Designing a minibinder for a DUF1579 protein

The target is a DUF1579 domain-containing protein from Actinomycetes, possibly represented here by a single domain. Its binding site spans loops and strands that mix aromatic and charged side chains.

Target sequence: MTRSLNPRLSRLDVLVGAWEVTASSKGRTLSTAPCTFQWYGDGGLLVQRTDPQTYLVPEWVGAAPSWFDAVIGLDDHSDELTMLYTDSRGVCRTYRMSLDGDRWTLSSRPGPDFHQRFVGTVSDDGTEIDGRWEASEDGQAWSTDFDVTYRRLPG

Starting design, a helical minibinder of 90 residues: MAKLPKKARKFLKKIMKEYDKMLDDGIASLPHFANPRAVARNFILENPDELSDLSEKEKEELVEALVEELEKFKEKLKKARRKRREEEEQ

Folding the sequences together gives this model.
Amino acid sequence: MTRSLNPRLSRLDVLVGAWEVTASSKGRTLSTAPCTFQWYGDGGLLVQRTDPQTYLVPEWVGAAPSWFDAVIGLDDHSDELTMLYTDSRGVCRTYRMSLDGDRWTLSSRPGPDFHQRFVGTVSDDGTEIDGRWEASEDGQAWSTDFDVTYRRLPG
Amino acid sequence: MAKLPKKARKFLKKIMKEYDKMLDDGIASLPHFANPRAVARNFILENPDELSDLSEKEKEELVEALVEELEKFKEKLKKARRKRREEEEQ
């Protein structure tokens, strides 16, 4: 099913399908992996699943997750989009999410050591998402962590 | 650290050398190192053959040694990121 039964989630339909997700920094490709976004049981949750990453720099092996998954939903009480993220390292993270027009954002709740945010732009034809993860120690001074590109896969 | 078997100490040095290279190349991710214990345990899980001679107690000691070094590395990474940002603002 390519659509949710909840019409308030229709803006997420642009994410549905199969993608190649690529991390890069300073002109170097760091990793790439296939991933999918699919509605869970035609209901109120969008599930991202990532196949094991191919690393293009050996230094990322072990430090970067080999896979990462997420569940996205609209909190019925707060009307906020939320992503619950986990990965092969056993970490769990919650992000506030928005997807308005062509702009997809994720932001972490404040933490003791670091803050994260993602800003991505969906192409006009819905086949590419060009994004960037940023990190901050204090939630105020931000700098690039790495870039992420989603490219829609055929079929 | 001085109590670790030689094989475990070599593994530790190899990992930290790779991370120093990552830092020098500017491709280290701060969120990857936000939880040093998770990173340390992930390395043990991902390298079973290399560490097959270690007892479970020795693997636990290696995890603790890795955590200590990764905490130091995380602080180096934070400093490198602050310096880079300040230079870009100049």
């Amino acid at each position: 099913m390519t659509r949710s039964l909840n019409p308030r989630l229709s803006r997420l339909d642009v994410l549905v399908g199969a993608w190649e997700v690529t991390a890069s920094s300073k002109g170097r490709t760091l990793s790439t992996a296939p991933c999918t976004f699919q509605w869970y049981g035609d209901g109120g949750l969008l599930v991202q699943r990532t196949d094991p990453q191919t690393y293009l720099v050996p230094e990322w092996v072990g430090a970067a997750p080999s896979w990462f998954d997420a569940v996205i939903g609209l909190d019925d009480h707060s009307d906020e989009l939320t992503m619950l993220y986990t990965d092969s390292r056993g970490v769990c993270r919650t992000y506030r999410m928005s997807l308005d027009g062509d702009r997809w954002t994720l932001s972490s709740r404040p933490g003791p050591d670091f803050h994260q945010r993602f800003v991505g732009t969906v192409s006009d034809d819905g086949t590419e998402i060009d994004g960037r993860w940023e990190a901050s120690e204090d939630g105020q001074a931000w700098s690039t962590d790495f870039d992420v590109t989603y490219r829609r896969l055929p079929g | 650290m001085a109590k670790l078997p030689k094989k475990a100490r070599k593994f530790l040095k190899k990992i930290m050398k790779e991370y120093d290279k990552m830092l020098d190349d500017g491709i280290a991710s701060l969120p990857h190192f936000a939880n040093p214990r998770a990173v340390a345990r992930n390395f043990i899980l991902e390298n079973p053959d290399e560490l097959s001679d270690l007892s479970e107690k020795e693997k636990e000691e290696l995890v603790e040694a890795l955590v200590e070094e990764l905490e130091k590395f995380k602080e180096k990474l934070k400093k490198a990121r602050r310096k880079r940002r300040e230079e870009e603002e100049q």

All structures and binding effects here are computational predictions rather than experimental measurements. Each variant is made from the working design, the best so far, and compared with it.

1. What happens with glycine in place of Ile27, in the loop after the binder's first helix? Result: the variant ranks far lower and is dropped. Isoleucine rests against target Leu30 and Val57, while its backbone hydrogen-bonds to target Trp60. The variant cannot be placed reliably, but lost packing and a floppier loop are plausible causes.

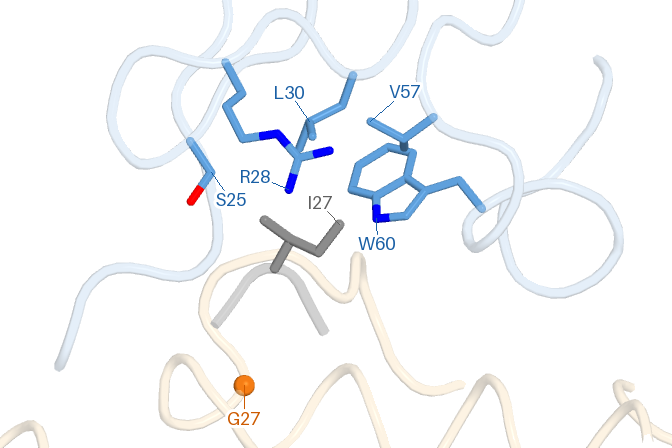
Glycine (orange) in place of Ile27 (gray), overlaid on the earlier pose, with target Leu30, Val57 and Trp60 in blue. Each close-up shows one of several predicted models, with close polar atoms joined by dashes; the discussion ignores those that don't recur across predictions.

2. How does aspartate fare in place of His32, in the second helix? Result: the ranking is about the same, and histidine stays. Aspartate trades the ring's contacts with target Trp60, Ala63 and Ala64, and a backbone hydrogen bond, for a salt bridge to target Arg89. The charge pair may offset those losses.

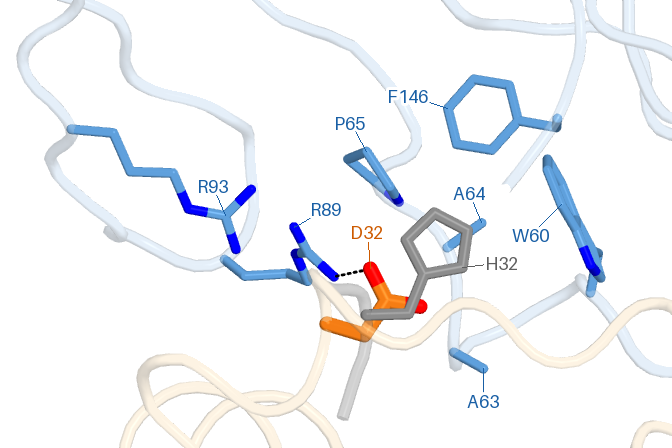
Aspartate in place of His32, with target Trp60, Ala63, Ala64 and Arg89.

3. What about leucine in place of Asp25, in the first helix? Result: predicted binding is weaker, so aspartate remains. It forms a salt bridge with target Arg28, though it also lies near the negative target Glu59. Leucine cannot pair charges, which may matter, but the variant's placement is too uncertain to tell.

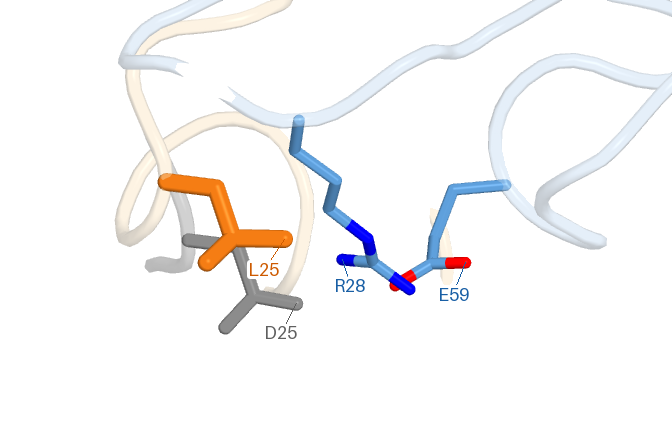
Leucine in place of Asp25, with target Arg28 and Glu59.

4. What follows from lysine in place of Asn42 together with glutamate in place of Lys78? Result: the pair ranks far lower, and neither is kept. In the third helix, binder Asn42 hydrogen-bonds to the target's Gly62 backbone and touches its Arg89. In the fourth, binder Lys78 forms a salt bridge with target Asp113. Both substitutions could bring like charges together, but there is no dependable structure, and neither is tested alone.

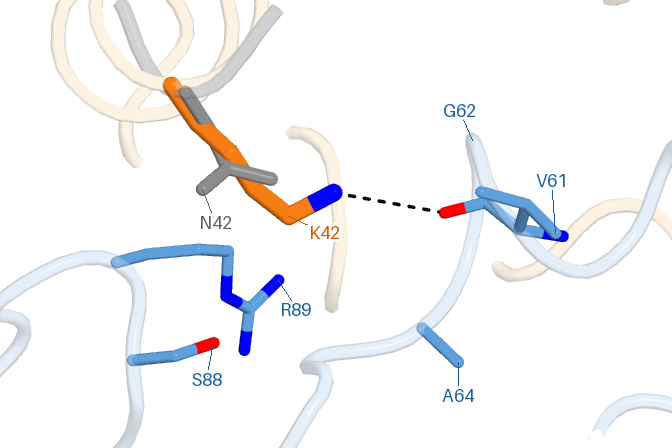
Lysine in place of Asn42, with target Gly62 and Arg89.

5. Does histidine in place of Glu18 make a difference? Result: predicted binding is essentially unchanged, and the working design stands. This first-helix glutamate sits near target Glu59, another negative charge. Histidine replaces that pairing with a packing contact, apparently to little effect.

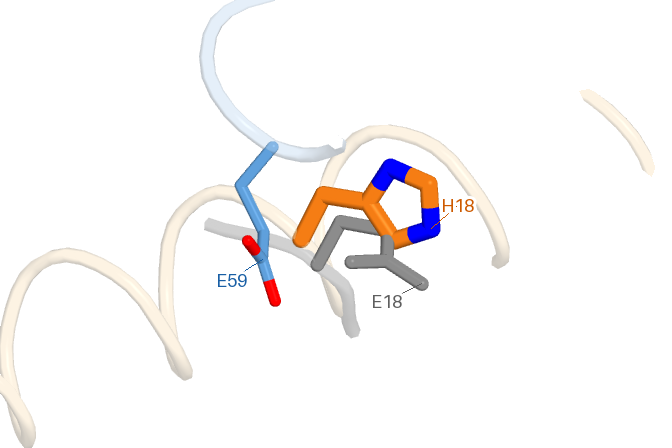
Histidine in place of Glu18, with target Glu59.

6. What does phenylalanine do in place of His32? Result: it ranks about level and is not adopted. The larger, more hydrophobic ring keeps histidine's contacts and also reaches target Pro65 and Phe146. There seems to be room here, but little reward for filling it.

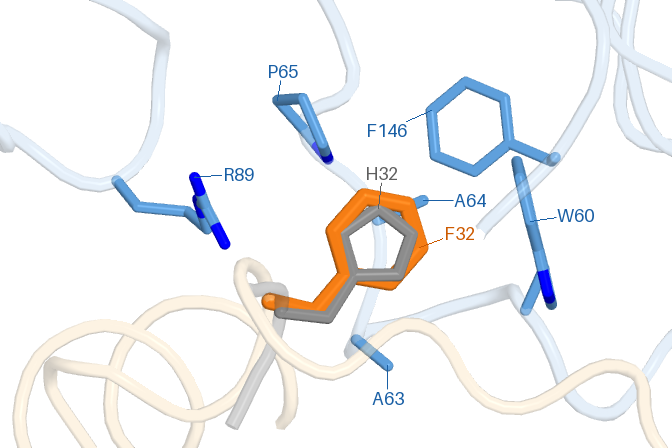
Phenylalanine in place of His32, with target Trp60, Pro65 and Phe146.

7. How does the binder respond to arginine in place of Ala28? Result: predicted binding is far weaker, and alanine stays. This loop residue only grazes target Asp145, so lost contacts hardly explain the drop. A long, charged side chain may disturb the loop's fit, although no reliable structure is available to check.

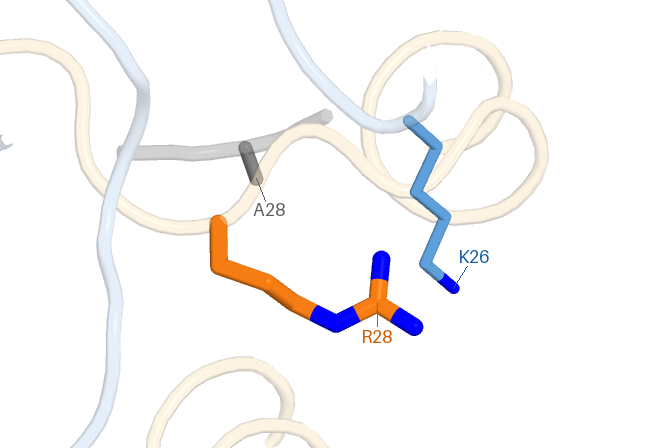
Arginine in place of binder Ala28, with target Lys26.

8. What comes of tyrosine in place of Asp25 plus alanine in place of Phe43? Result: the variant ranks lower and is set aside. Tyrosine lies against target Arg28, Leu30 and Val57 without the salt bridge, while alanine in the third helix keeps little of phenylalanine's contact with target Gly62. The binder shifts, and its Ile27 loses contact with target Val57 and Trp60. Either substitution could be responsible.

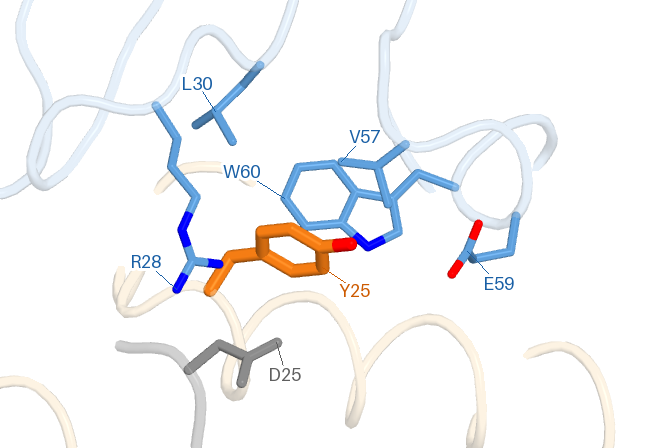
Tyrosine in place of Asp25, with target Arg28, Leu30 and Val57.

9. What about serine in place of Pro31, in the second helix? Result: it ranks higher and becomes the working design. Proline nestles against target Phe114, Gln116, Ala135 and Asp145. Serine gives up that packing, keeps the backbone hydrogen bond to target Arg93, and bonds to target Asp145 through both backbone and side chain. Proline has neither an amide hydrogen nor a hydroxyl, so these new donors probably explain the gain, which comes even as binder Asp25 loses its salt bridge.

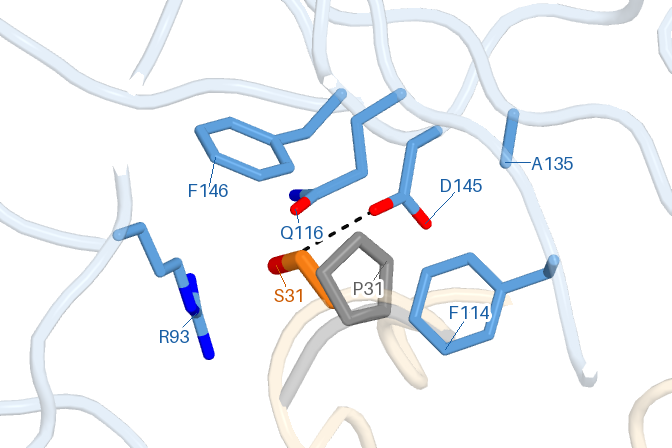
Serine in place of Pro31, with target Arg93, Phe114, Gln116 and Asp145.

10. What is the effect of glycine in place of Lys74, in the fourth helix? Result: the ranking hardly moves, and lysine is retained. Its salt bridge to target Asp113 disappears with nothing to replace it. Binder Lys78 pairs with the same aspartate, perhaps making this bridge redundant.

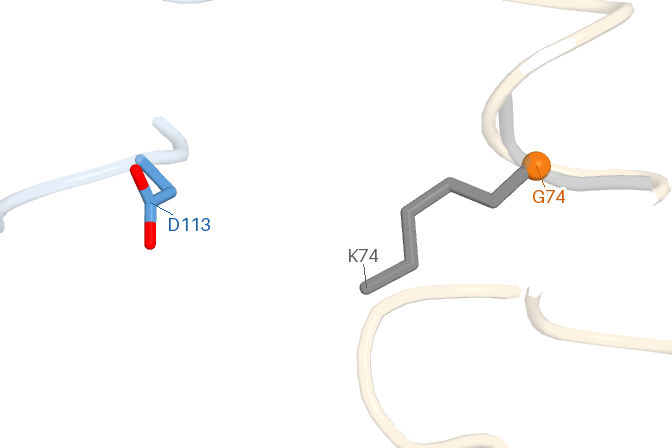
Glycine in place of Lys74, with target Asp113.

11. How does leucine compare in place of Glu18? Result: predicted binding is similar, so the substitution is left out. Like histidine, leucine touches target Glu59 without repelling it. Elsewhere, binder Asn42 gains a hydrogen bond to target Gly62, while binder Met22 loses touch with target Trp60. Removing the negative charge again seems insufficient.

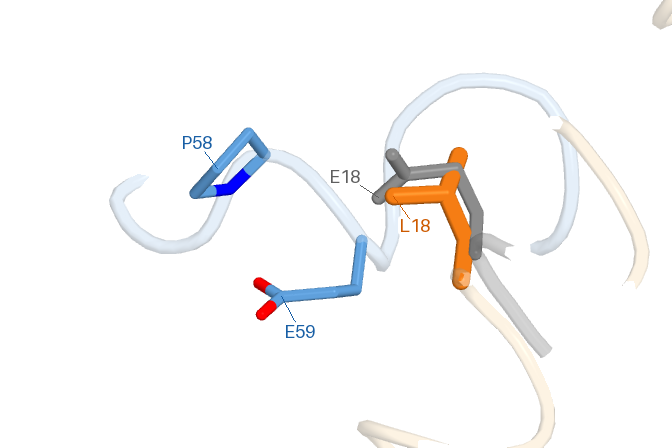
Leucine in place of Glu18, with target Pro58 and Glu59.

12. What happens with proline in place of Phe33, in the second helix? Result: the variant ranks about the same and is not carried forward. Phenylalanine only brushes target Phe114 in the working design, and proline finds no lasting partner. The binder shifts, bringing its Asp25 and Ile27 against target Trp60 and its Met22 away from target Glu59, changes that may balance out.

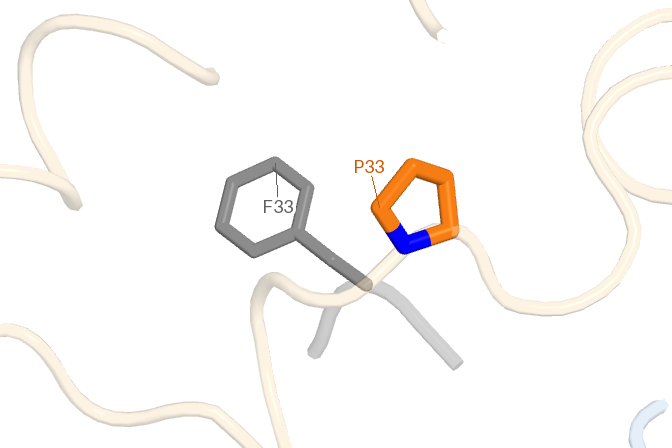
Proline in place of Phe33, with no target residue close enough to show.

13. Does lysine in place of Arg85 change anything? Result: predicted binding holds steady, and arginine remains. Near the end of the fourth helix, arginine leans on target Ala141 and Ser143, whereas lysine hydrogen-bonds to the backbone of target Trp142. Either long, positive side chain appears acceptable.

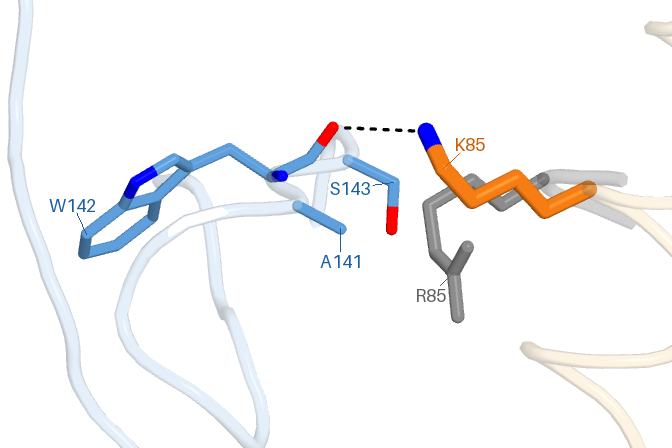
Lysine in place of Arg85, with target Ala141, Trp142 and Ser143.

14. How does lysine fare in place of Ile27? Result: predicted binding is stronger, and lysine joins the working design. It preserves the contact with target Leu30 and the backbone bond to target Trp60, leaves target Val57, and forms a salt bridge with target Glu59. Binder Ser31 also gains hydrogen bonds to target Arg93 and Gln116. These additions may outweigh the cost of lying against the positive target Arg28.

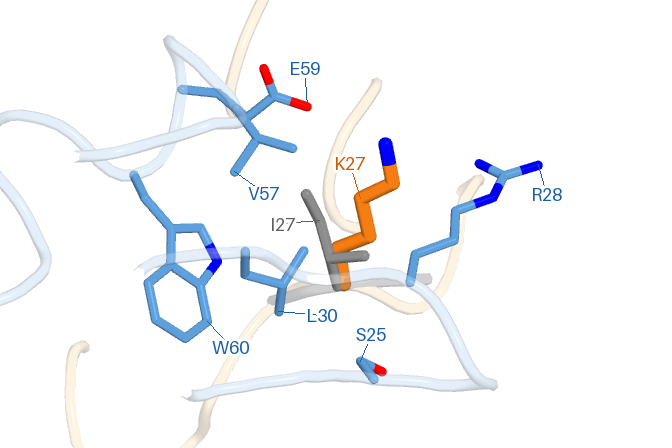
Lysine in place of Ile27, with target Arg28, Leu30, Glu59 and Trp60.

15. What about lysine in place of Glu18 alongside threonine in place of Phe43? Result: the variant ranks higher, and both are carried forward. Lysine touches target Glu59 and hydrogen-bonds to the backbone of target Val61, putting a positive charge by an acidic residue. Threonine gives up most of phenylalanine's packing against target Val61 and Gly62, while binder Glu46 and Asn42 gain contacts with that loop. Better charge matching, reduced bulk or both could contribute.

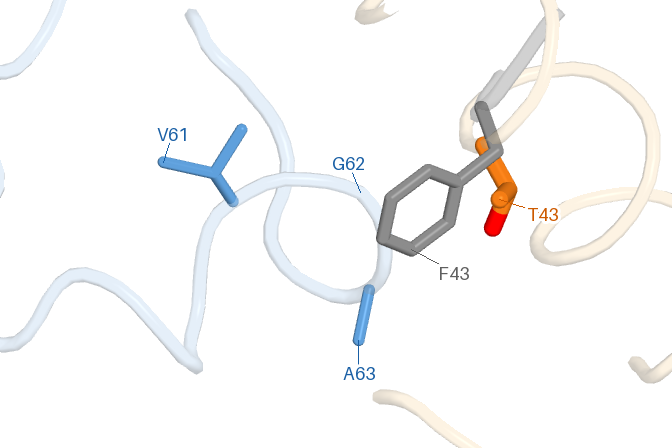
Threonine in place of Phe43, with target Val61, Gly62 and Ala63.

16. What does isoleucine now do in place of Lys27? Result: this reversal ranks higher and becomes the working design. By this stage lysine has lost its bridge to target Glu59 and its contact with target Leu30, yet still sits beside target Arg28. Isoleucine removes that like-charge pairing and restores packing against target Leu30 and Val57, while binder Lys21 pairs with target Glu59. The preference here seems to depend on the surrounding substitutions.

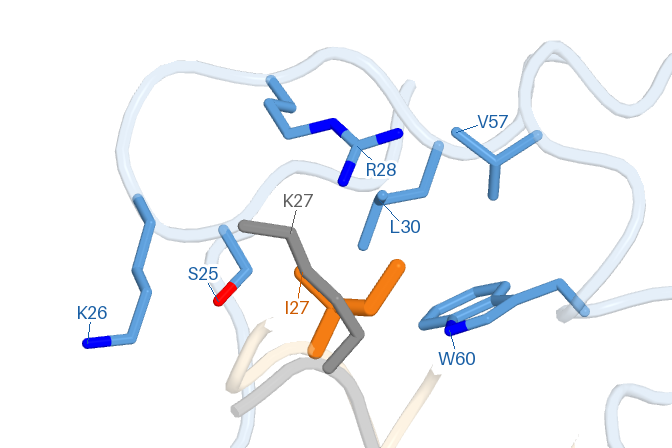
Isoleucine in place of Lys27, with target Arg28, Leu30, Val57 and Trp60.

17. How does leucine compare in place of Ile27? Result: the two rank about equally, and isoleucine stays. Leucine loses contact with target Val57 but still meets target Leu30 and keeps the backbone bond to target Trp60. A similar hydrophobic side chain apparently suffices.

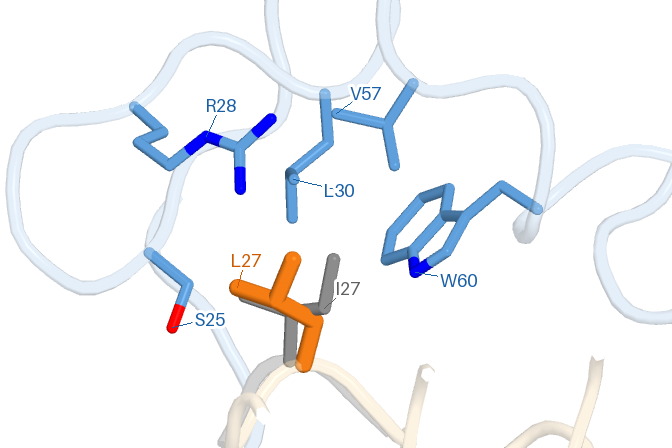
Leucine in place of Ile27, with target Leu30, Val57 and Trp60.

The best design overall is variant 16, which ranks far higher than the start and has a confidently predicted interface. It carries lysine in place of Glu18, serine in place of Pro31 and threonine in place of Phe43.

Final design: MAKLPKKARKFLKKIMKKYDKMLDDGIASLSHFANPRAVARNTILENPDELSDLSEKEKEELVEALVEELEKFKEKLKKARRKRREEEEQ

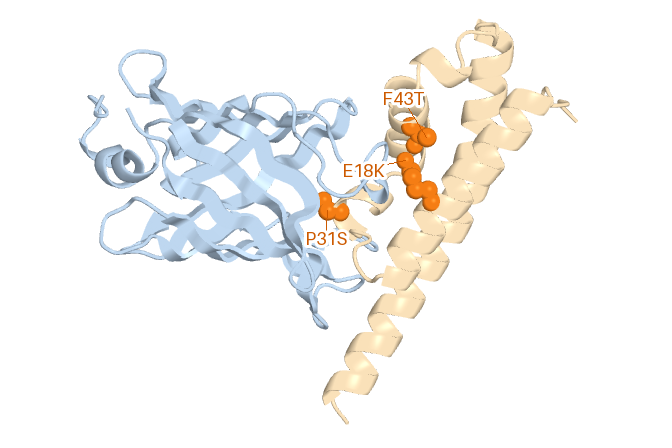
The final complex, with the target pale blue, the binder pale orange and side chains that differ from the start as orange spheres.

Against this target, the predictions favor an interface centered on the binder's first loop and second helix. Binder position 27 needs a substantial side chain, with isoleucine or leucine against target Leu30 suiting the final setting. Serine is preferred to proline at binder position 31, where it hydrogen-bonds to target Arg93, Gln116 and Asp145. Binder position 32 accepts either a ring or an aspartate.

Along the target loop from Glu59 to Ala64, the predictions favor binder Lys18 and Thr43 as a pair. Other modelled contacts come from positions never varied: binder Met22 meets target Trp60, binder Leu30 and Ala34 cover target Phe114, and binder Arg81 pairs with target Asp145.

The binder substitutions to avoid, by these predictions, are glycine at 27, arginine at 28 and leucine at 25, along with two combinations: tyrosine at 25 with alanine at 43, and lysine at 42 with glutamate at 78.